# An antibody against a bacterial nucleotidyl transferase domain

The binder, an antibody Fv, covers a helix, a neighbouring strand and the loops around them on a bacterial polymerase nucleotidyl transferase domain-containing protein. This surface mixes nonpolar patches with charged side chains.

Target sequence: MNIDDIINFIKNNKKILKEQYGVVKIGIFGSFVKNNIKDDSDIDIVIEMDKESKTLHNFLELKRYLEKNLQREVDLGIESNLKQAVKKEIKSEIIYAY

Starting antibody: VH: QVQLQESGPGLVKPSETLSLTCTVSGGSLIDSKYSWGWIRQPPGKGLEWIGSILGPDITYYNPSLKSRVTISVDTSKNQFSLKMNSMTAADTAVYYCARAKIGKDPLLGGRYYLSFDYWGQGTLVTVSS VL: QSALTQPPSVSGAPGQRVAISCTGSSANIGAGYPVHWYQQLPRTAPKLLIYGSSNRPSGVPDRFSGSQSGTSASLVITGLQPEDEADYFCQSLDGRQERSVFGTGTKVTVL

A model of the two together, with the target as the first chain:
């Protein structure tokens, strides 16, 4: 599995992501973007959610949905919740998929 | 060791707002492995989950209470709070704050769960005219 | 129903085995949400006894065990002791109602 496989999954499922989970923005960063993939590497994903969809239940079920379909652990974060230093560090490497 | 302590008034008049605070020691409210919640127990009755919060804006409220409940965090004091509007006699209960550990079924794609591993001692709130 | 169903009471003599059922629905236990169990001694806060269906926190004796199948879960106490006399609550997430739900509670009496 490479970054193109992840991007294609997201594009093919954006209706589910939006309608069932309230995802309005989704990007990939970390090892899959930097081509430093190990056998057990997590997929680093950053999202933004509709205000009404931003609940602990939806966040955890979205994480589960992504892991089930991508067959790999997902490190899921909400972009607006990230500490400013972390957000600045990853900003230039994020690949957004719509 | 994580310790939780509820504080607030023990008596509330009908229609007024309950305001409770939970002070956390020995742990951090911003640790993403944990959520923080309020549970209540009417005298001689069972437990009812009120709501939980993870960080400043991920919330998880009991739908039957959502319209009158707000849970908030003060990271500078390591406290989280419950506000519940429009109190009635039916809201008389012991109110607990608690930490929930976020866990996962070990199977890939397994369900996430919330288990309340540390509880405050509880505070009785009586709603009486 | 918004609660998990438990028997109101069970009883046993010291040394005996008791089991407490926790019955849910396809939206909670039946959807694969793990069940947790709490012990509440009189006038005290609940204490986590079993988490993730069958795991014991440190300090919980191995005579307490949990299991889960279908839409139900069970807490078993073997070698029943006087100090086990308490209320016991199960708990799970519910995906349809989007909340945490507790069971109705079971009083264990040691004869």
């Amino acid at each position: 599995m490479n970054i193109d496989d992840i991007i294609n999954f997201i594009k093919n499922n954006k209706k589910i992501l939006k309608e069932q989970y309230g995802v309005v923005k989704i990007g990939i960063f970390g090892s899959f973007v930097k081509n430093n993939i190990k056998d057990d590497s997590d997929i680093d994903i950053v999202i933004e959610m509709d205000k009404e969809s931003k609940t602990l239940h939806n966040f955890l079920e979205l994480k589960r949905y992504l892991e089930k379909n991508l067959q790999r652990e997902v490190d899921l974060g909400i972009e607006s919740n990230l500490k400013q230093a972390v957000k600045k560090e990853i900003k230039s490497e994020i690949i957004y998929a719509y | 060791q994580v310790q939780l302590q509820e504080s607030g008034p023990g008596l509330v008049k009908p229609s007024e707002t309950l305001s409770l605070t939970c002070t956390v020691s020995g742990g951090s409210l911003i640790d993403s492995k944990y959520s923080w919640g309020w549970i209540r127990q009417p005298p001689g009755k069972g437990l009812e989950w009120i709501g939980s919060i993870l960080g400043p804006d991920i919330t998880y409220y009991n739908p039957s209470l959502k319209s009158r409940v707000t849970i908030s965090v003060d990271t500078s004091k390591n406290q989280f709070s419950l506000k519940m509007n429009s109190m009635t006699a039916a809201d008389t209960a012991v109110y607990y704050c608690a930490r929930a550990k976020i866990g996962k079924d070990p199977l890939l794609g397994g369900r996430y769960y919330l288990s309340f591993d540390y509880w405050g001692q509880g505070t009785l709130v009586t709603v009486s005219s | 129903q918004s609660a998990l169903t438990q028997p109101p009471s069970v009883s046993g003599a010291p040394g005996q085995r008791v089991a407490i059922s926790c019955t849910g629905s396809s939206a909670n236990i039946g959807a694969g949400y793990p069940v947790h169990w709490y012990q509440q001694l009189p006038r005290t806060a609940p204490k986590l006894l079993i988490y993730g269906s069958s795991n014991r926190p440190s300090g919980v004796p191995d005579r307490f065990s949990g299991s889960q199948s279908g839409t139900s879960a069970s807490l078993v106490i073997t070698g029943l002791q006087p100090e086990d006399e308490a209320d016991y609550f199960c708990q799970s997430l519910d995906g349809r109602q989007e909340r945490s739900v507790f069971g109705t509670g079971t009083k264990v009496t040691v004869l």

All structures and outcomes here come from computer modelling, and none has been checked by experiment. The prefixes H: and L: mark the binder's heavy and light chains, each numbered sequentially, and unprefixed residues belong to the target.

## Along the target helix

L:Y33 in CDR-L1 hydrogen-bonds to E61, while L:G95 in CDR-L3 only grazes H57. Gain, loss or no change from L:Y33R with L:G95V?

A predicted gain, and both mutations are carried forward. L:V95 packs against H57 and L60, and L:E98 gains a hydrogen bond to the L56 backbone. L:R33 makes no steady contact, and H:R111 loses its salt bridge to E61. Valine's added nonpolar surface plausibly helps, though neither mutation is tested alone.

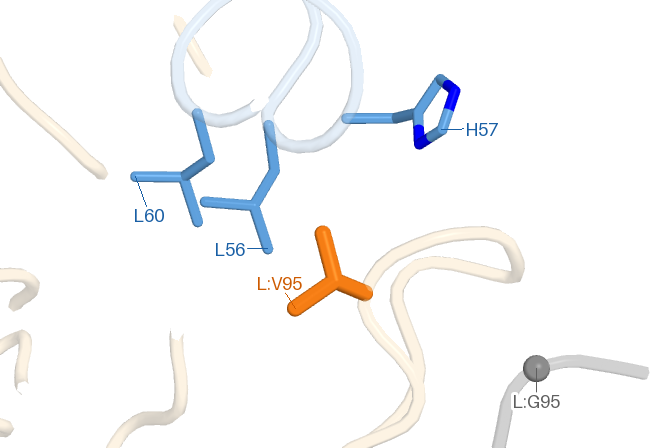
L:G95V beside L56, H57 and L60, with the old side chain gray, the new one orange and target residues blue. Throughout, dashed lines are the polar contacts of just the one model drawn; the discussion ignores those that don't recur across predictions.

H:Y112 in CDR-H3 lies against L60, K63 and R64 and hydrogen-bonds to E67, while L:L93 in CDR-L3 brushes L56. How would H:Y112K with L:L93Y change the binder's engagement with the target?

It greatly weakens predicted engagement, and no reliable binding pose emerges. Lysine would bring positive charge near K63 and R64 in place of a broad ring, but the bulkier L:Y93 could also be responsible.

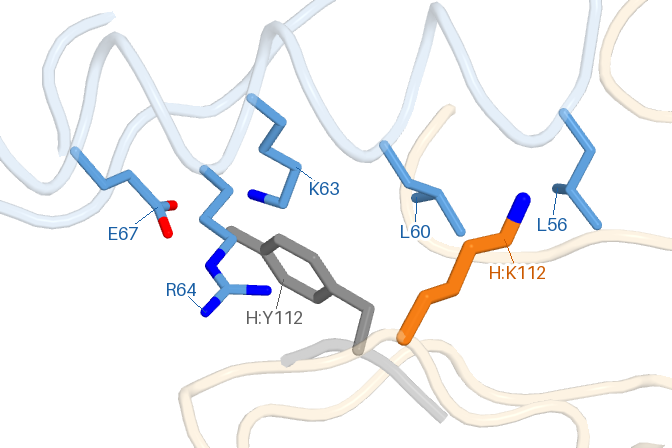
H:Y112K laid onto the earlier pose, near L60, K63, R64 and E67.

H:Y60 in CDR-H2 rests on L56. Is the H:Y60F variant a poorer binder than the best design so far?

Yes, far poorer by prediction, and the model cannot place it with confidence. Only a hydroxyl is removed, and it has no evident hydrogen bond to the target, so the contacts do not explain the loss.

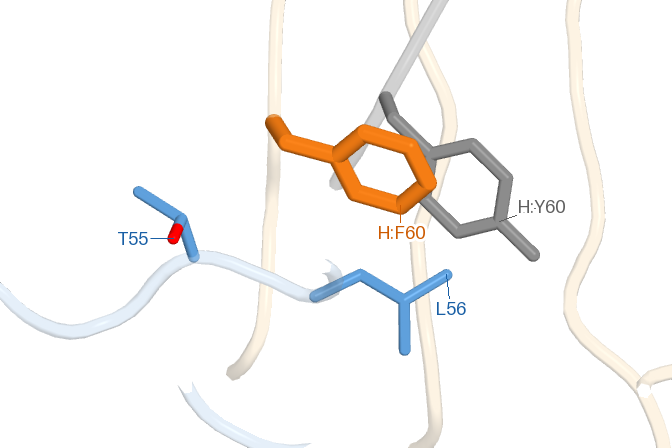
H:Y60F beside T55 and L56.

H:S32 in CDR-H1 hydrogen-bonds to the L76 backbone, and H:Y112 spans L60, K63, R64 and E67. How does H:S32T with H:Y112V stack up against the best design so far?

Behind it in predicted binding. H:T32 keeps the hydrogen bond and adds packing on F59, whereas H:V112 reaches only L60. Valine's short reach and lack of a hydroxyl are the likelier cause, although the two effects are not separated.

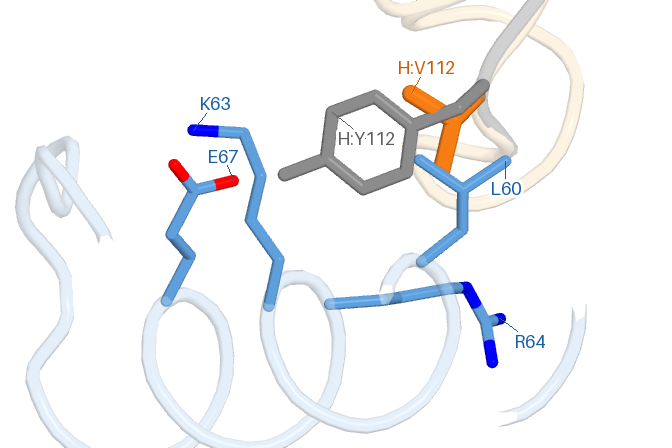
H:Y112V facing L60, K63, R64 and E67.

## CDR-H2 and its neighbours

H:I58 in CDR-H2 nestles against K54, T55, L56 and F59, while H:R111 in CDR-H3 sits near the like-charged R64. Gain, loss or no change from H:I58T with H:R111K?

A predicted loss. Of those four partners H:T58 keeps only F59, and H:K111 has no steady contact. The binder shifts, gaining contacts through H:S32 but breaking the salt bridge from H:D57 to K54. Smaller, more polar threonine may fill the site poorly, but either mutation could drive the shift.

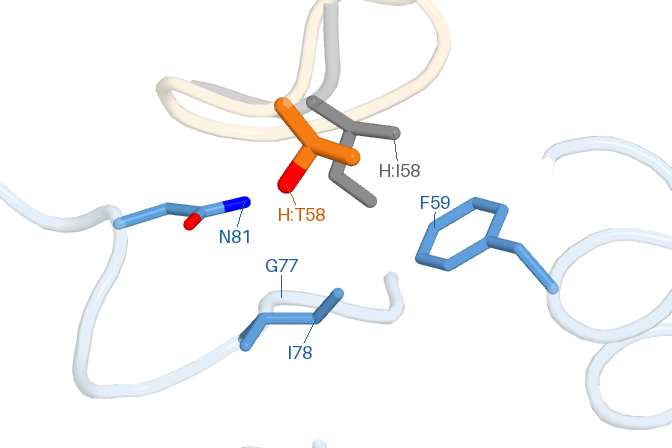
H:I58T near F59, G77, I78 and N81, with the old binder laid onto the new pose.

With H:Y60 on L56 and H:R111 near R64, how would H:Y60F together with H:R111K change engagement?

It weakens predicted engagement, though less than H:Y60F alone. H:F60 still rests on L56, and H:K111 touches E61. The binder again shifts and loses the K54 salt bridge. Both shifted variants carry H:R111K, which suggests that it contributes to the movement.

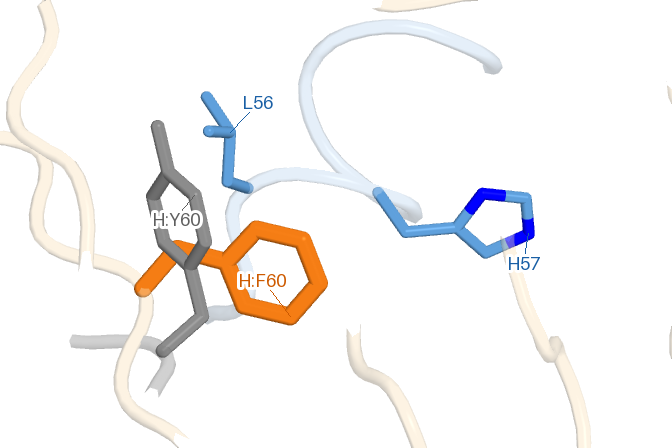
H:Y60F beside L56 and H57.

H:I58 contacts K54, T55, L56 and F59. Is the variant with its isomer, H:I58L, a poorer binder than the best design so far?

Yes, it is predicted to be much poorer. Leucine touches the same four residues, while L:E98 loses a hydrogen bond to the H57 backbone. That seems too little to explain the drop. Isoleucine's branching close to the backbone may matter to the fit or to the loop's shape.

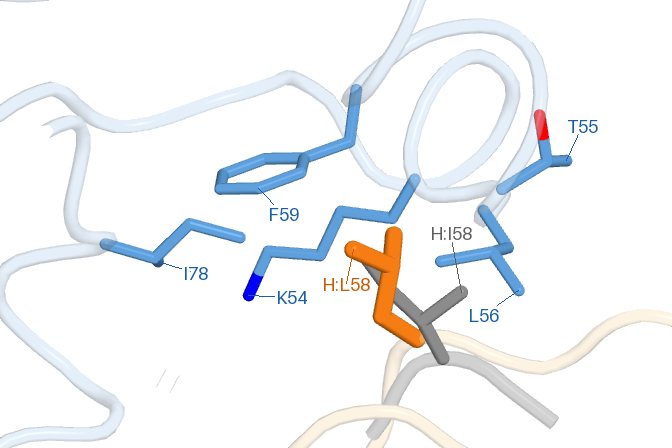
H:I58L among K54, T55, L56, F59 and I78.

H:L54 in CDR-H2 leans on F59. How does the H:L54M variant stack up against the best design so far?

Behind it, the model predicts. Methionine reaches both L56 and F59, and H:D57 gains a hydrogen bond to N81. However, L:V95 leaves L60, L:R96 leaves H57, and L:E98 loses its bond to the L56 backbone. The longer side chain may gain local contact at the light chain's expense.

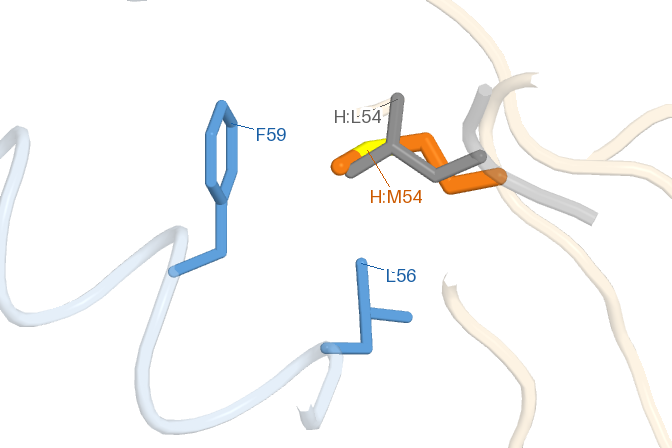
H:L54M beside L56 and F59.

H:S32 bonds to the L76 backbone, and L:R96 in CDR-L3 packs against H57. Gain, loss or no change from H:S32A with L:R96H?

Essentially no predicted change, and the best design so far stays. H:A32 trades the hydrogen bond for contact with F59, L:H96 has no steady partner, and H:D57 bonds to N81. Neither lost contact appears essential, though gains may offset losses.

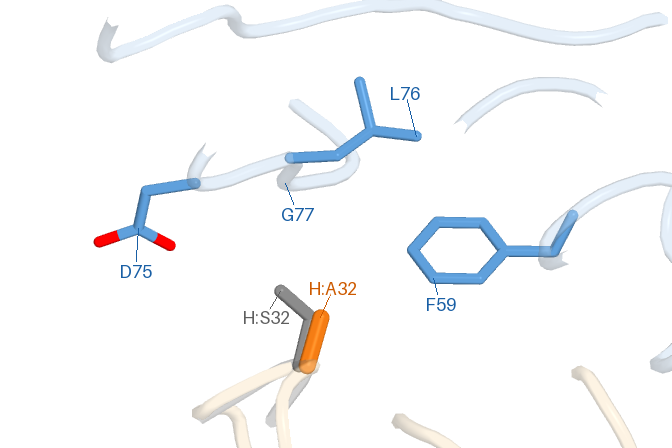
H:S32A near F59, D75, L76 and G77.

How would H:I58S, replacing the side chain that lies against K54, T55, L56 and F59, change engagement?

It sharply weakens predicted engagement, leaving no trustworthy pose. Small, polar serine probably cannot cover the nonpolar surface that isoleucine buries.

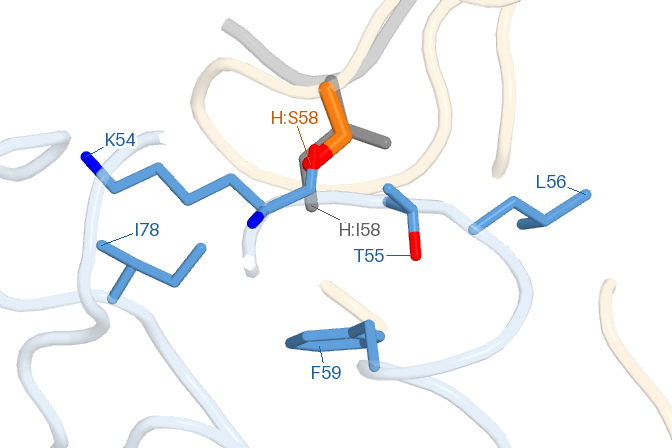
H:I58S laid onto the earlier pose, among K54, T55, L56, F59 and I78.

## The target strand and flanking loops

H:S32 bonds to the L76 backbone, and H:P56 in CDR-H2 touches N81. Is the variant with H:S32N and H:P56N a poorer binder than the best design so far?

No, it is a better predicted binder, and both mutations are kept. H:N32 preserves the backbone bond, and H:N56 both packs on N81 and hydrogen-bonds to it, although L:V95 loses touch with L60. An amide offers N81 a polar partner that proline's side chain cannot, which may explain the gain, but neither mutation is isolated.

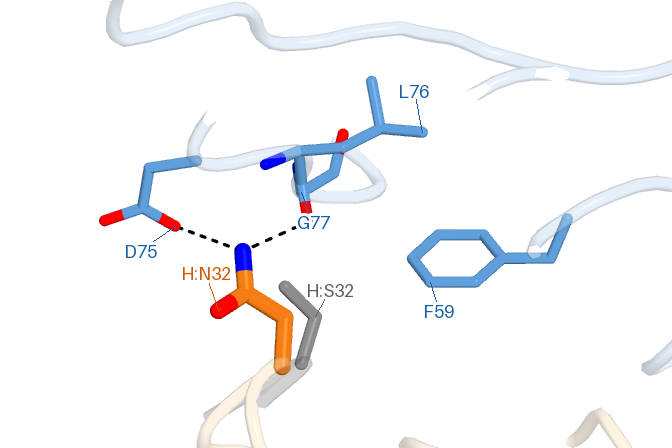
H:S32N near F59, D75, L76 and G77.

H:I58 now touches I78 as well as K54, T55, L56 and F59. L:E98 in CDR-L3 lies along T55, L56 and H57 and bonds to the H57 backbone. How does H:I58K with L:E98D stack up against the best design so far?

Far behind it in predicted binding, with no dependable pose. Lysine would put charge into a largely nonpolar site beside K54, and the shorter aspartate might not reach the backbone. Either could account for the loss.

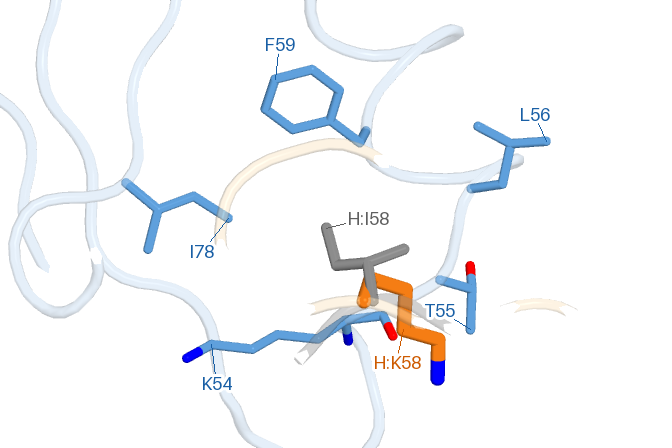
H:I58K laid onto the earlier pose, among K54, T55, L56, F59 and I78.

H:N32 hydrogen-bonds to the L76 backbone. Gain, loss or no change from H:N32L?

A predicted gain, and the mutation is carried forward. Leucine gives up the bond and packs across D75, L76, G77 and L82, while H:I30 loses contact with K83. Since G77 has no side chain, it probably leaves room for leucine to lie against the strand, and this coverage seems worth more than the bond.

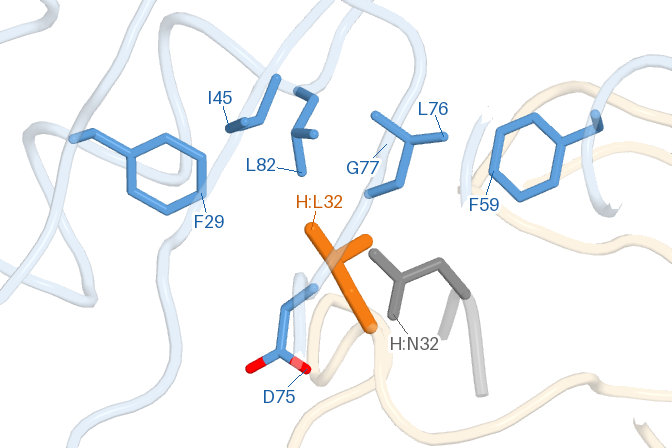
H:N32L with F59, D75, L76, G77 and L82 around it.

H:D57 in CDR-H2 forms a salt bridge with K54 and touches I78, while H:Y60 rests on L56. How would H:D57S with H:Y60F change engagement?

It weakens predicted engagement considerably. H:S57 only skims K54 and N81, while H:F60 stays on L56. Losing the charge pair may hurt, but H:Y60F is very costly alone in an earlier design, so serine's share is unclear.

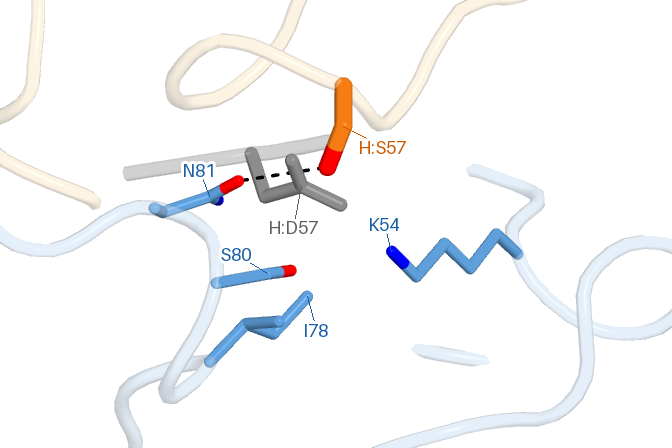
H:D57S near K54, I78, S80 and N81.

H:D57 pairs with K54 and touches I78, and H:G110 in CDR-H3 grazes R64. Is the variant with H:D57T and H:G110F a poorer binder than the best design so far?

Yes, a poorer one in the model. H:T57 hydrogen-bonds to N81 but loses the salt bridge, H:F110 finds no steady partner, and H:I30 comes away from L82. The missing charge is a plausible cause, though replacing a flexible glycine could also disturb CDR-H3.

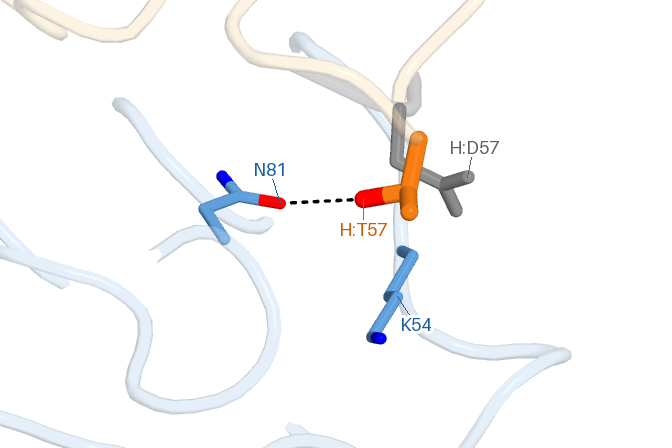
H:D57T beside K54 and N81, with the old binder laid onto the new pose.

## What the target asks of a binder

The best design overall carries L:Y33R, L:G95V, H:P56N and H:S32L, the last reached by way of asparagine. It is predicted to bind far better than the starting antibody, with a confidently modelled interface.

Final sequence: VH: QVQLQESGPGLVKPSETLSLTCTVSGGSLIDLKYSWGWIRQPPGKGLEWIGSILGNDITYYNPSLKSRVTISVDTSKNQFSLKMNSMTAADTAVYYCARAKIGKDPLLGGRYYLSFDYWGQGTLVTVSS VL: QSALTQPPSVSGAPGQRVAISCTGSSANIGAGRPVHWYQQLPRTAPKLLIYGSSNRPSGVPDRFSGSQSGTSASLVITGLQPEDEADYFCQSLDVRQERSVFGTGTKVTVL

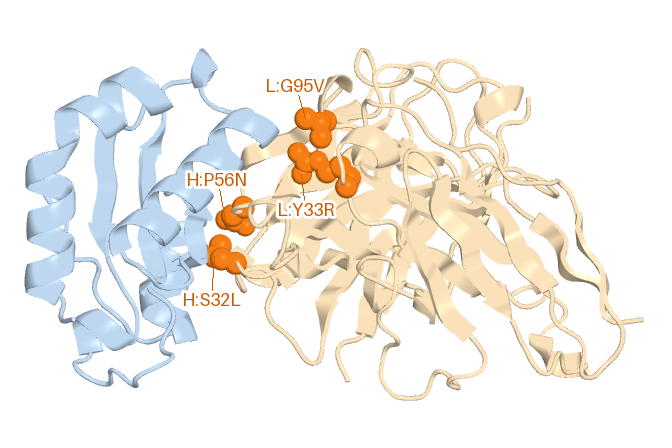
The final complex, with the target pale blue, the binder pale orange and side chains that differ from the start as orange spheres.

The predictions favor closely fitted nonpolar side chains at the centre: H:I58 against K54, T55, F59 and I78, H:L54 on F59 and L60, and H:L32 across the strand. Tyrosine is favored at H:60, over L56, and at H:112, where it spans the helix and bonds to E67.

Around this core, the predictions favor keeping an acid at H:57 for K54, an amide at H:56 for N81 and glutamate at L:98 for the L56 and H57 backbone, although the evidence comes from paired mutations. The final model also places H:I30 on L82, A85, E89 and I90, with salt bridges from H:K33 to D42 and D75 and from H:K104 to E67, all positions left unvaried.

The predictions argue against small, polar or charged residues at H:58, and against assuming that a similar side chain is safe: H:I58L, H:Y60F and H:L54M each lower predicted binding on their own.